# Fitting a nanobody to an acyl-CoA thioesterase

This site on an acyl-CoA thioesterase from a Magnetococcales bacterium poses a mixed chemical problem. Its strands and loops put acidic side chains, greasy ones and exposed backbone close together, and a binder has to make up for the water it strips from the polar groups while fitting against the rest.

Target sequence: MSIVDPKNIVLKAFVMPPDLNFHGTLFGGAMLAYLDQAGAMVAQKRSKSRVFLVAMNKANFMAPSMLNDSITIYGKVAHVGNTSMTIQLEAWREDPITQEKQLSAEAEATYVSIDSNLKPWPVDR

Starting nanobody (VHH): QVQLQESGGGLVQAGGSLRLSCAVSGITSPPNAMYWYRQAPGKQRELVAIIRRDGRPDYADSAKGRFTISRDNTKNTVYLQMDNLKPEDTAVYYCNATGGTESYWGQGTQVTVSS

Modelled complex:
């Protein structure tokens, strides 16, 4: 039920210097890239197919992520259409010293399963 | 200026209940997420519960089944109902509200559970 169930962990990463804005926090575009990677992984596993991002339906930045934070991205399938999958995503930061955890970003993204000709085909085949 | 004011802490016997409140002022829209954290003497501060703007809660394992987080977006207030309190719940409880690039903390309210 809960998205933050450990079975929903998709990827983990560190916030690294190349990904910072000049305020010293994780650049929002880098966070979106992590979320997209995680969403695609969930969609590929669900469909056993290559997938294509067709929409980032929403993305909210809840708190800044700092250099050296670890980021855990949780993902679960929210909806399955004929050729599409909507994935709910949350990125949680953890302070490397105190181990405090905080929701940093959330997103909802839609992927389409595709065949070798890059055409949509059914998620369940 | 954003301010968080916590209330509802105090001394209670084991098995008792307390309800914490945290009012957020100085904002124009509900925070994206509101949290309760706690810090016991000699320990690191730990997450107890989160409630998202849409009302979805999550809890630390130590709080599940005993604590309930809720929010009232018209008052920008978050609540923590704490039932079946145990001595290990003794801590300063902090409210936290987040949105965009900002994170705001309250001063904390002491909860003491006597055995």
């Amino acid at each position: 039920m809960s998205i933050v169930d450990p079975k929903n962990i998709v990827l983990k990463a560190f916030v690294m210097p190349p990904d910072l804005n000049f305020h010293g926090t994780l650049f929002g575009g880098a966070m979106l890239a992590y979320l997209d990677q995680a969403g695609a992984m969930v969609a590929q596993k669900r469909s056993k197919s290559r997938v294509f991002l067709v929409a980032m339906n929403k993305a909210n930045f809840m708190a800044p992520s700092m250099l050296n934070d670890s980021i855990t991205i949780y993902g679960k399938v929210a909806h399955v259409g004929n050729t599409s999958m909507t994935i709910q995503l949350e990125a949680w930061r953890e302070d490397p010293i105190t181990q405090e955890k905080q929701l940093s970003a959330e997103a909802e993204a839609t992927y389409v399963s595709i065949d070798s000709n890059l055409k949509p085909w059914p998620v369940d085949r | 200026q954003v301010q968080l004011q916590e209330s509802g802490g105090g001394l209670v016997q084991a098995g008792g209940s307390l309800r914490l409140s945290c009012a957020v002022s100085g904002i124009t829209s509900p925070p994206n997420a509101m949290y309760w954290y706690r810090q016991a003497p000699g320990k690191q501060r730990e997450l107890v519960a989160i409630i998202r703007r849409d009302g979805r809660p999550d809890y630390a394992d130590s709080a599940k089944g005993r604590f309930t987080i809720s929010r009232d977006n018209t008052k920008n207030t978050v609540y923590l109902q704490m039932d079946n309190l145990k001595p290990e719940d003794t801590a300063v409880y902090y409210c936290n509200a987040t949105g965009g690039t900002e994170s705001y903390w309250g001063q904390g309210t002491q909860v003491t559970v006597s055995s």

Numbering is sequential along each chain and follows no antibody scheme. All structures here are computed, as is every judgment of whether a mutation helps or hurts binding, so nothing is measured. Each mutant is built from and compared with the working design, meaning the best so far.

## CDR3 and its neighboring loops

The predicted effect of T98P with E102D is a large drop in binding. Binder Thr98 hydrogen bonds to the backbone of target Met62, while binder Glu102 has no lasting contact. Proline has neither a hydroxyl nor a backbone NH to donate, which may explain the loss. The mutant has no dependable bound model, so its contacts are unknown.

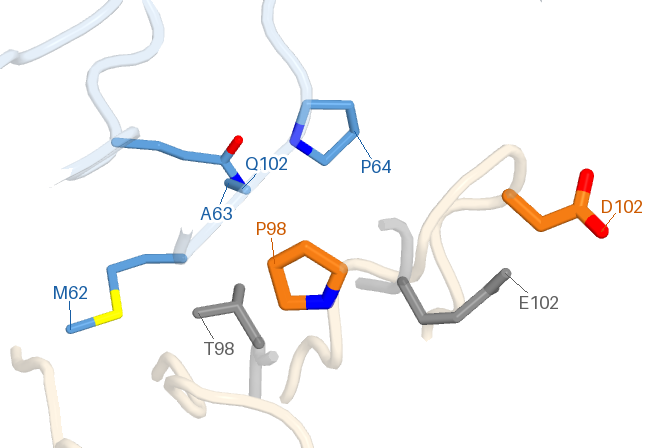
T98P and E102D near target Met62, Ala63, Pro64 and Gln102, with old side chains gray, new ones orange and target residues blue. Throughout, dashed lines are the polar contacts of just the one model drawn; some don't hold up in repeat predictions, and the text doesn't count them.

With R56K and T101R, the binder is predicted to bind much more weakly. Binder Arg56 forms salt bridges with target Glu90 and Glu106, and binder Thr101 just grazes target Pro64. Lysine keeps the charge but may span two carboxylates less easily, while Arg101 adds bulk and charge. Either could be why no clear pose emerges.

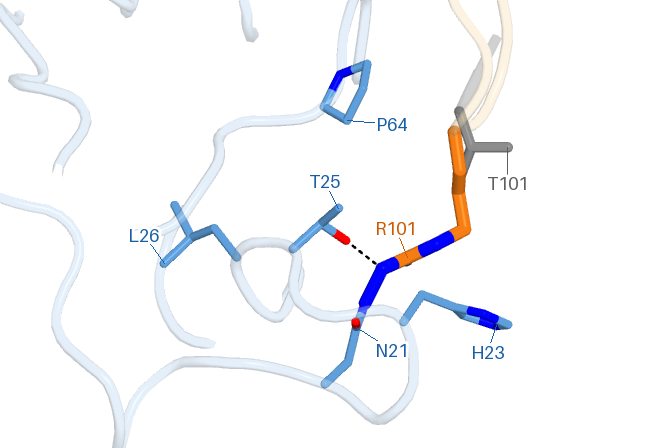
T101R near target Asn21, His23, Thr25 and Pro64.

As for G100N with E102K, modelled binding ends up far worse. Binder Gly100 makes a backbone-to-backbone hydrogen bond with target Phe61, and a side chain could hinder that close approach. The charge reversal at binder position 102 removes no steady contact but could also contribute to the uncertain placement.

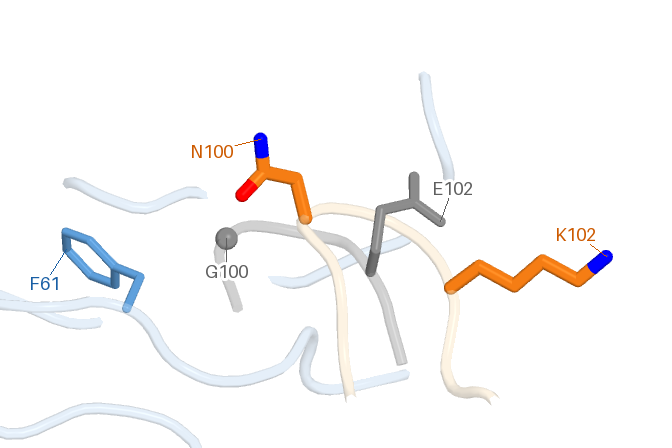
G100N and E102K with target Phe61.

The likely effect of N32V with T98I is much weaker predicted binding. Binder Asn32 in CDR1 rests against target Met62, whose backbone bonds to binder Thr98. Both replacements are branched and nonpolar, and no convincing complex results. A nearby methionine apparently does not guarantee that extra hydrocarbon will help.

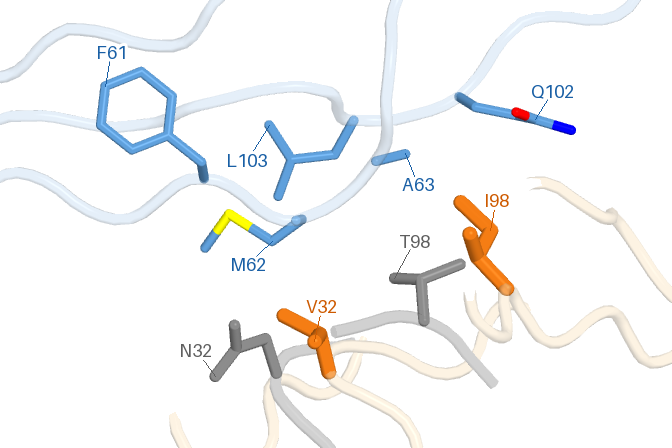
N32V and T98I near target Phe61, Met62 and Ala63.

## CDR2 at the target's N-terminus, with CDR1 and CDR3

The D58N, T101Y mutant, modelled with the target, looks like a far weaker binder. Binder Asp58 hydrogen bonds to target Ser2 and touches target Val4. Asparagine keeps its shape without the charge, while tyrosine greatly enlarges binder position 101. The pose is unreliable, and the earlier contacts don't say which mutation is responsible.

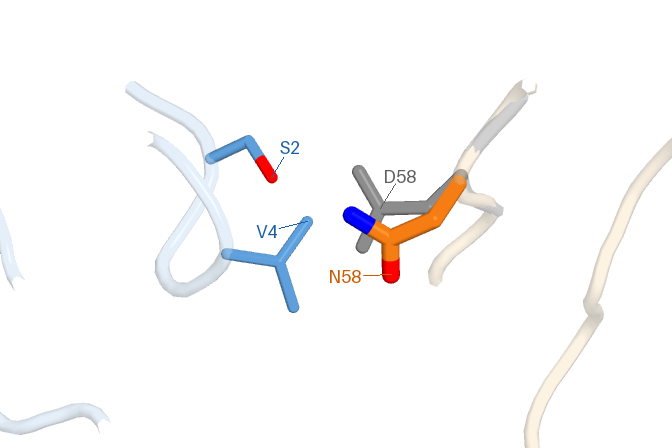
D58N overlaid on the working design's pose, beside target Ser2 and Val4.

Y35E with T101I sharply reduces predicted binding. Binder Tyr35 in CDR1 lies against target Gln102 and hydrogen bonds to the backbone of target Leu103. Glutamate trades that ring for a charge on an already acidic surface, plausibly a bigger disturbance than isoleucine at the lightly engaged binder position 101. The mutant finds no settled position.

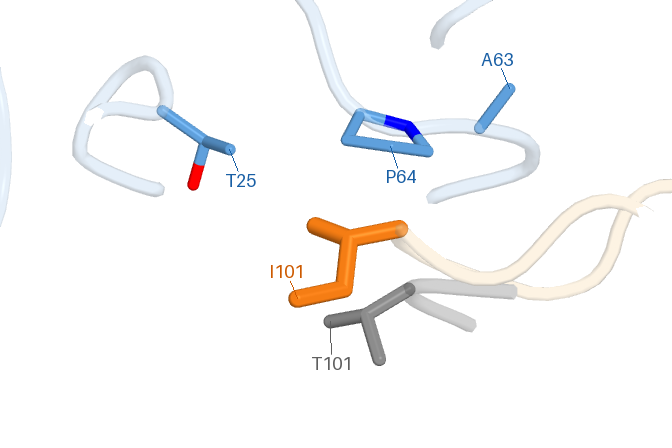
T101I overlaid on the working design's pose, near target Thr25, Ala63 and Pro64.

Given Y35T and D58A, the nanobody is expected to bind far less well. Threonine keeps a hydroxyl but is probably too short to reach where binder Tyr35 does, and the alanine side chain cannot hydrogen bond to target Ser2. With both interactions at risk, the complex is poorly defined.

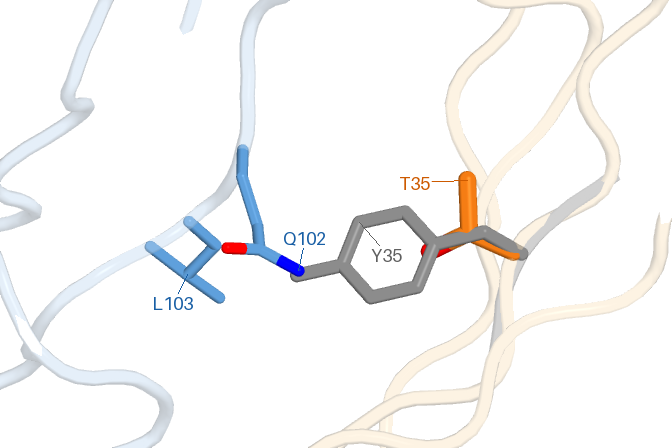
Y35T overlaid on the working design's pose, beside target Gln102 and Leu103.

For D58R with G100N, computed binding comes out much worse. Arginine reverses the charge beside target Ser2 and Val4, and asparagine again replaces the binder glycine that meets target Phe61. No trustworthy pose results. Since G100N also appears in an earlier weak mutant, this says little about arginine itself.

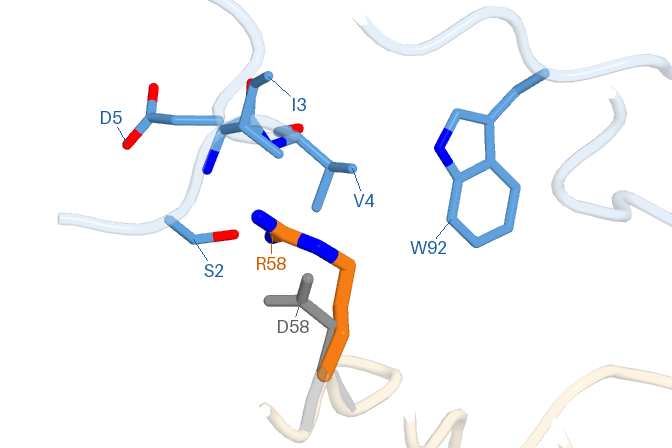
D58R overlaid on the working design's pose, near target Ser2, Val4, Asp5 and Trp92.

D58M with G100L should, by prediction, weaken binding greatly. Methionine gives up the polar group that bonds to target Ser2, and leucine may crowd the backbone approach to target Phe61. The model offers no firm arrangement in which to look for compensating packing.

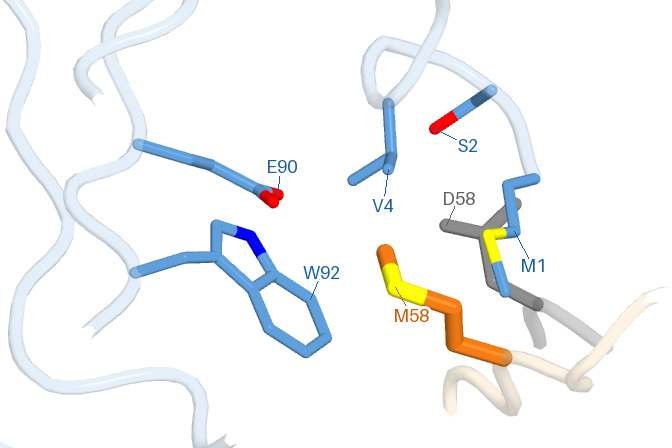
D58M near target Ser2, Val4, Glu90 and Trp92.

## The backbone around target Phe61 and Met62

The T98V mutant is seemingly a much weaker binder in the model, with no well-defined pose. Valine is nearly threonine's shape, with a methyl in place of the hydroxyl. This single mutation suggests that the starting pose relies on that hydroxyl, probably for the bond to target Met62. Proline and isoleucine lack it too.

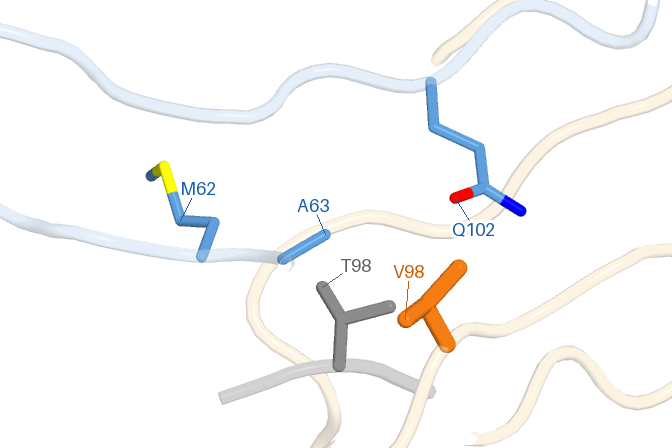
T98V near target Met62, Ala63 and Gln102.

Under Y35I with G100F, predicted binding falls steeply. Isoleucine cannot reproduce the side-chain hydrogen bond that binder Tyr35 could offer target Leu103, and phenylalanine puts a ring where binder Gly100 meets the target backbone. Either might account for the lack of a credible complex.

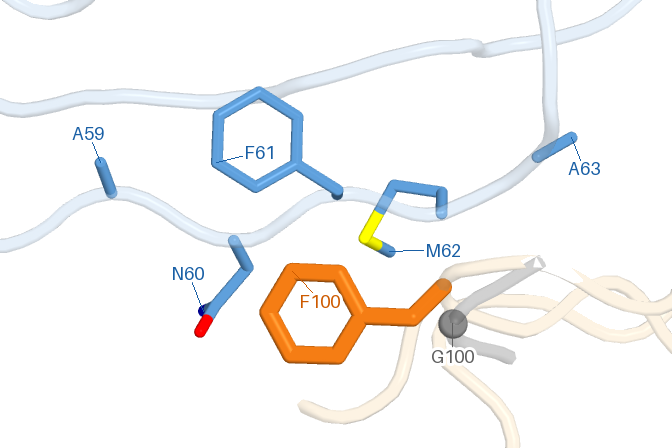
G100F overlaid on the working design's pose, along target Ala59 to Ala63.

## The acidic patch around target Glu90 and Glu106

With D58K and G99L, the binder is predicted to bind more strongly, and it becomes the working design. Binder Lys58 leaves the old contacts with target Ser2 and Val4 to form a salt bridge with target Glu90 and lie against target Trp92. Lysine suits that pairing because it carries a positive charge on a hydrocarbon stem. Binder Leu99 has no steady contact, whereas Gly99 bonds to the backbone of target Met62.

The pose also shifts. Binder Ala33 now touches target Met62, binder Arg52 packs against target Glu106, and binder Gln44 moves its hydrogen bond from the backbone of target Ile97 to that of target Thr98. Binder Arg56 lets go of target Glu90, and binder Thr98 loses its bond to target Met62. The lysine looks like the more useful mutation, although neither is tried alone.

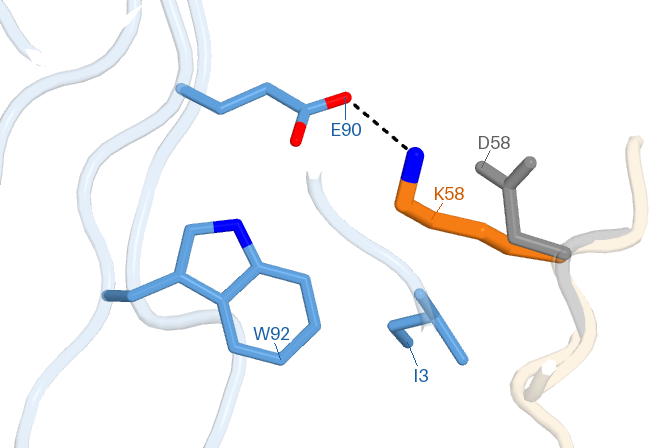
D58K with the previous binder overlaid on the new pose, near target Ile3, Glu90 and Trp92.

As for R52K with T101N, the binder ends up with far worse predicted binding. In the shifted pose, binder Arg52 both packs against and forms a salt bridge with target Glu106, while binder Thr101 rests on target His23. Lysine lacks arginine's flat, multidentate head, and asparagine lacks threonine's methyl. Either difference could leave the pose unresolved.

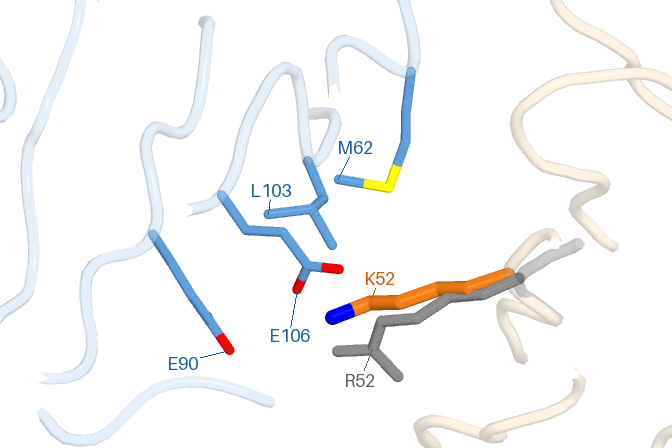
R52K overlaid on the working design's pose, near target Met62, Glu90, Leu103 and Glu106.

## The face opposite target Gln102

The expected effect of A33F with Y35E is a large loss of binding. Binder Ala33 sits against target Met62, where phenylalanine may not fit. Glutamate again removes the tyrosine that engages target Gln102 and Leu103, and no reliable complex appears.

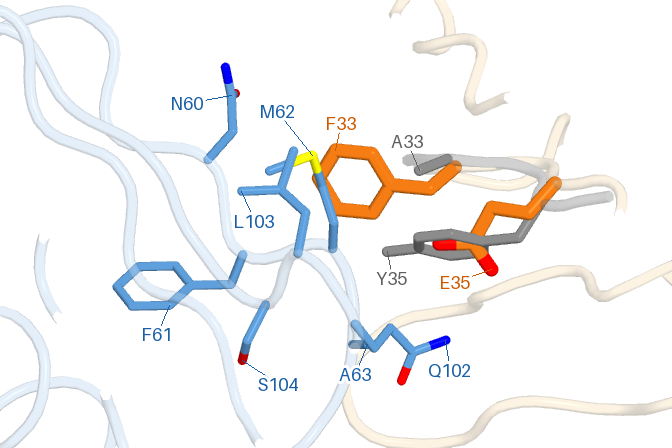
A33F and Y35E overlaid on the working design's pose, near target Met62, Gln102 and Leu103.

Modelled in complex, the Y59M, N96I mutant appears to be a far weaker binder. Binder Tyr59 has no regular target contact, but binder Asn96 hydrogen bonds to target Gln102, which an isoleucine side chain cannot do. That is the likelier reason for the ill-defined pose, though losing Tyr59 could disturb the nanobody itself.

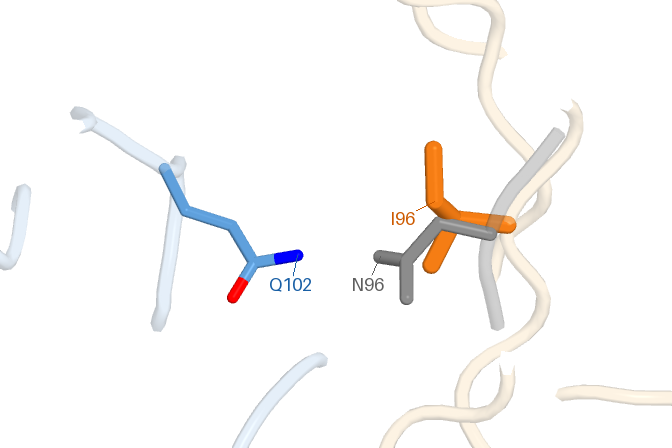
N96I overlaid on the working design's pose, beside target Gln102.

## Packing at target His23, Trp92 and Leu103

T101L on its own greatly reduces predicted binding. Binder Thr101 touches target His23, and the leucine mutant cannot be placed with confidence. Added hydrophobic bulk is evidently not enough here. Leucine's forked shape may fit poorly, but the contacts don't establish that.

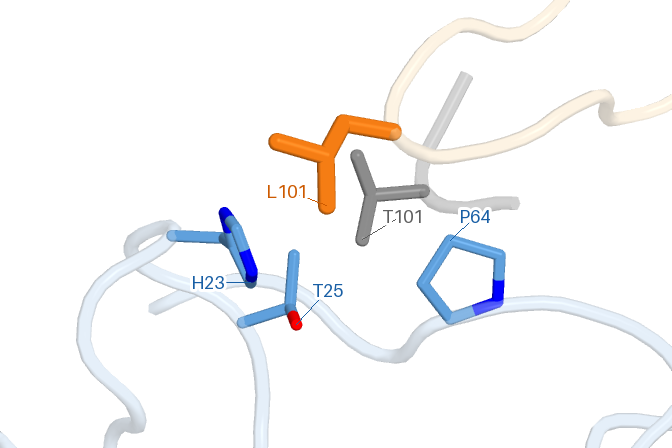
T101L near target His23, Thr25 and Pro64.

With I50L, the binder is predicted to bind more strongly, and this mutation is carried forward. Binder Ile50 in CDR2 touches only target Leu103 in the working design, while Leu50 reaches target Trp92 as well. The two side chains are isomers, so moving the branch outward probably fits this hydrophobic patch better.

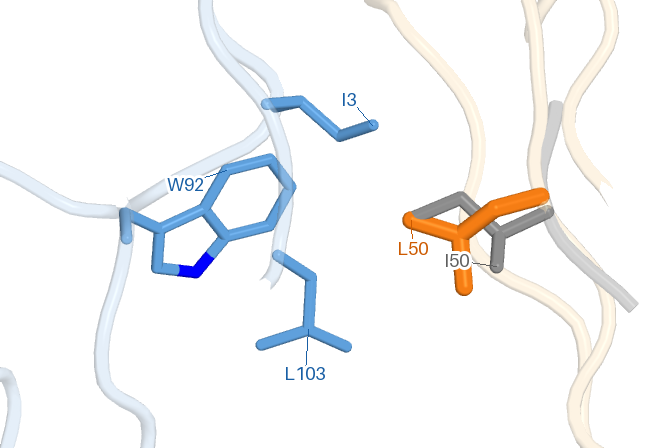
I50L near target Ile3, Trp92 and Leu103.

For L99G with T101Y, modelled binding comes out better, and both mutations join the working design. Binder position 99 returns to glycine, still without steady contact, and binder Tyr101 takes over the packing against target His23. Elsewhere, binder Asp61 gains contact with target Met1, and binder Thr98 loses contact with target Ala63.

A flat ring may suit histidine better than leucine does, or glycine may relax the loop, and the two effects can't be separated. T101Y also belongs to the much weaker D58N mutant, so its company seems to matter.

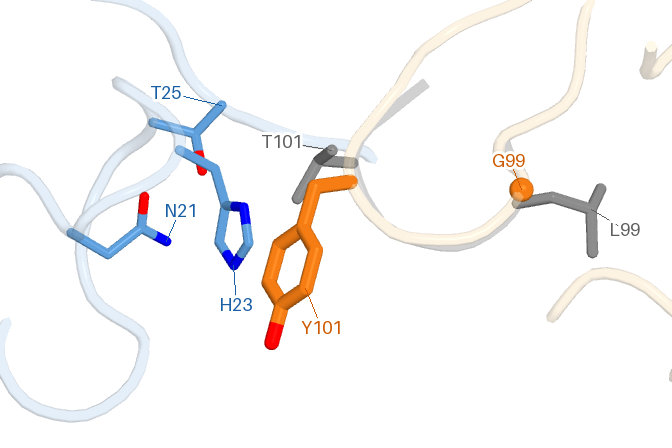
L99G and T101Y near target Asn21, His23 and Thr25.

The likely effect of Y35R with Y101R is that predicted binding gets much weaker. One binder ring leaves target Gln102 and Leu103, and the other leaves target His23. Flexible, charged arginines probably replace that packing poorly, and no definite pose remains.

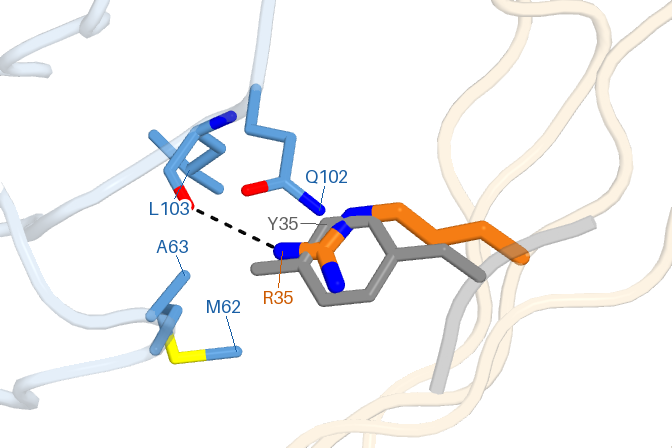
Y35R near target Met62, Ala63, Gln102 and Leu103.

## What this target wants

The best design overall carries I50L, D58K and T101Y. It is predicted to bind far better than the starting nanobody, with a confidently modelled interface.

Final sequence: QVQLQESGGGLVQAGGSLRLSCAVSGITSPPNAMYWYRQAPGKQRELVALIRRDGRPKYADSAKGRFTISRDNTKNTVYLQMDNLKPEDTAVYYCNATGGYESYWGQGTQVTVSS

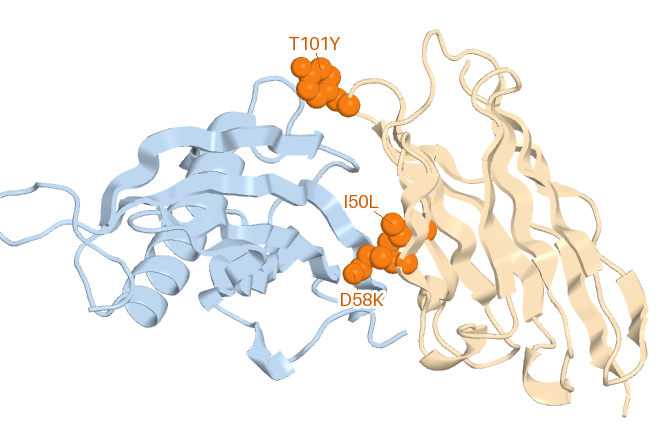
The final complex, with the target pale blue, the binder pale orange and side chains that differ from the start as orange spheres.

The predictions favor positive charge in CDR2 facing the target's acidic patch. Binder Arg52 pairs with target Glu90 and Glu106, binder Arg56 with target Glu106, and binder Lys58 with target Glu90 while packing against target Ile3 and Trp92. Beside them, leucine is preferred at binder position 50. Its contact with target Leu103 persists in the final model, though the one with target Trp92 does not.

They also favor keeping binder Tyr35 and Asn96 opposite target Gln102, small binder Ala33 against target Met62, and glycine and threonine at binder positions 100 and 98, with Tyr101 against target His23. The framework, never mutated, adds binder Tyr37, Arg45 and Trp105 around target Glu100, and binder Leu47 against target Ile3 and Trp92.

The clearest mutations to avoid are T98V and T101L, each predicted to be very damaging alone in the design where it is tried. Replacing binder Tyr35 or Gly100, or swapping the CDR2 arginines for lysine, also looks unfavorable, but that evidence comes entirely from double mutants.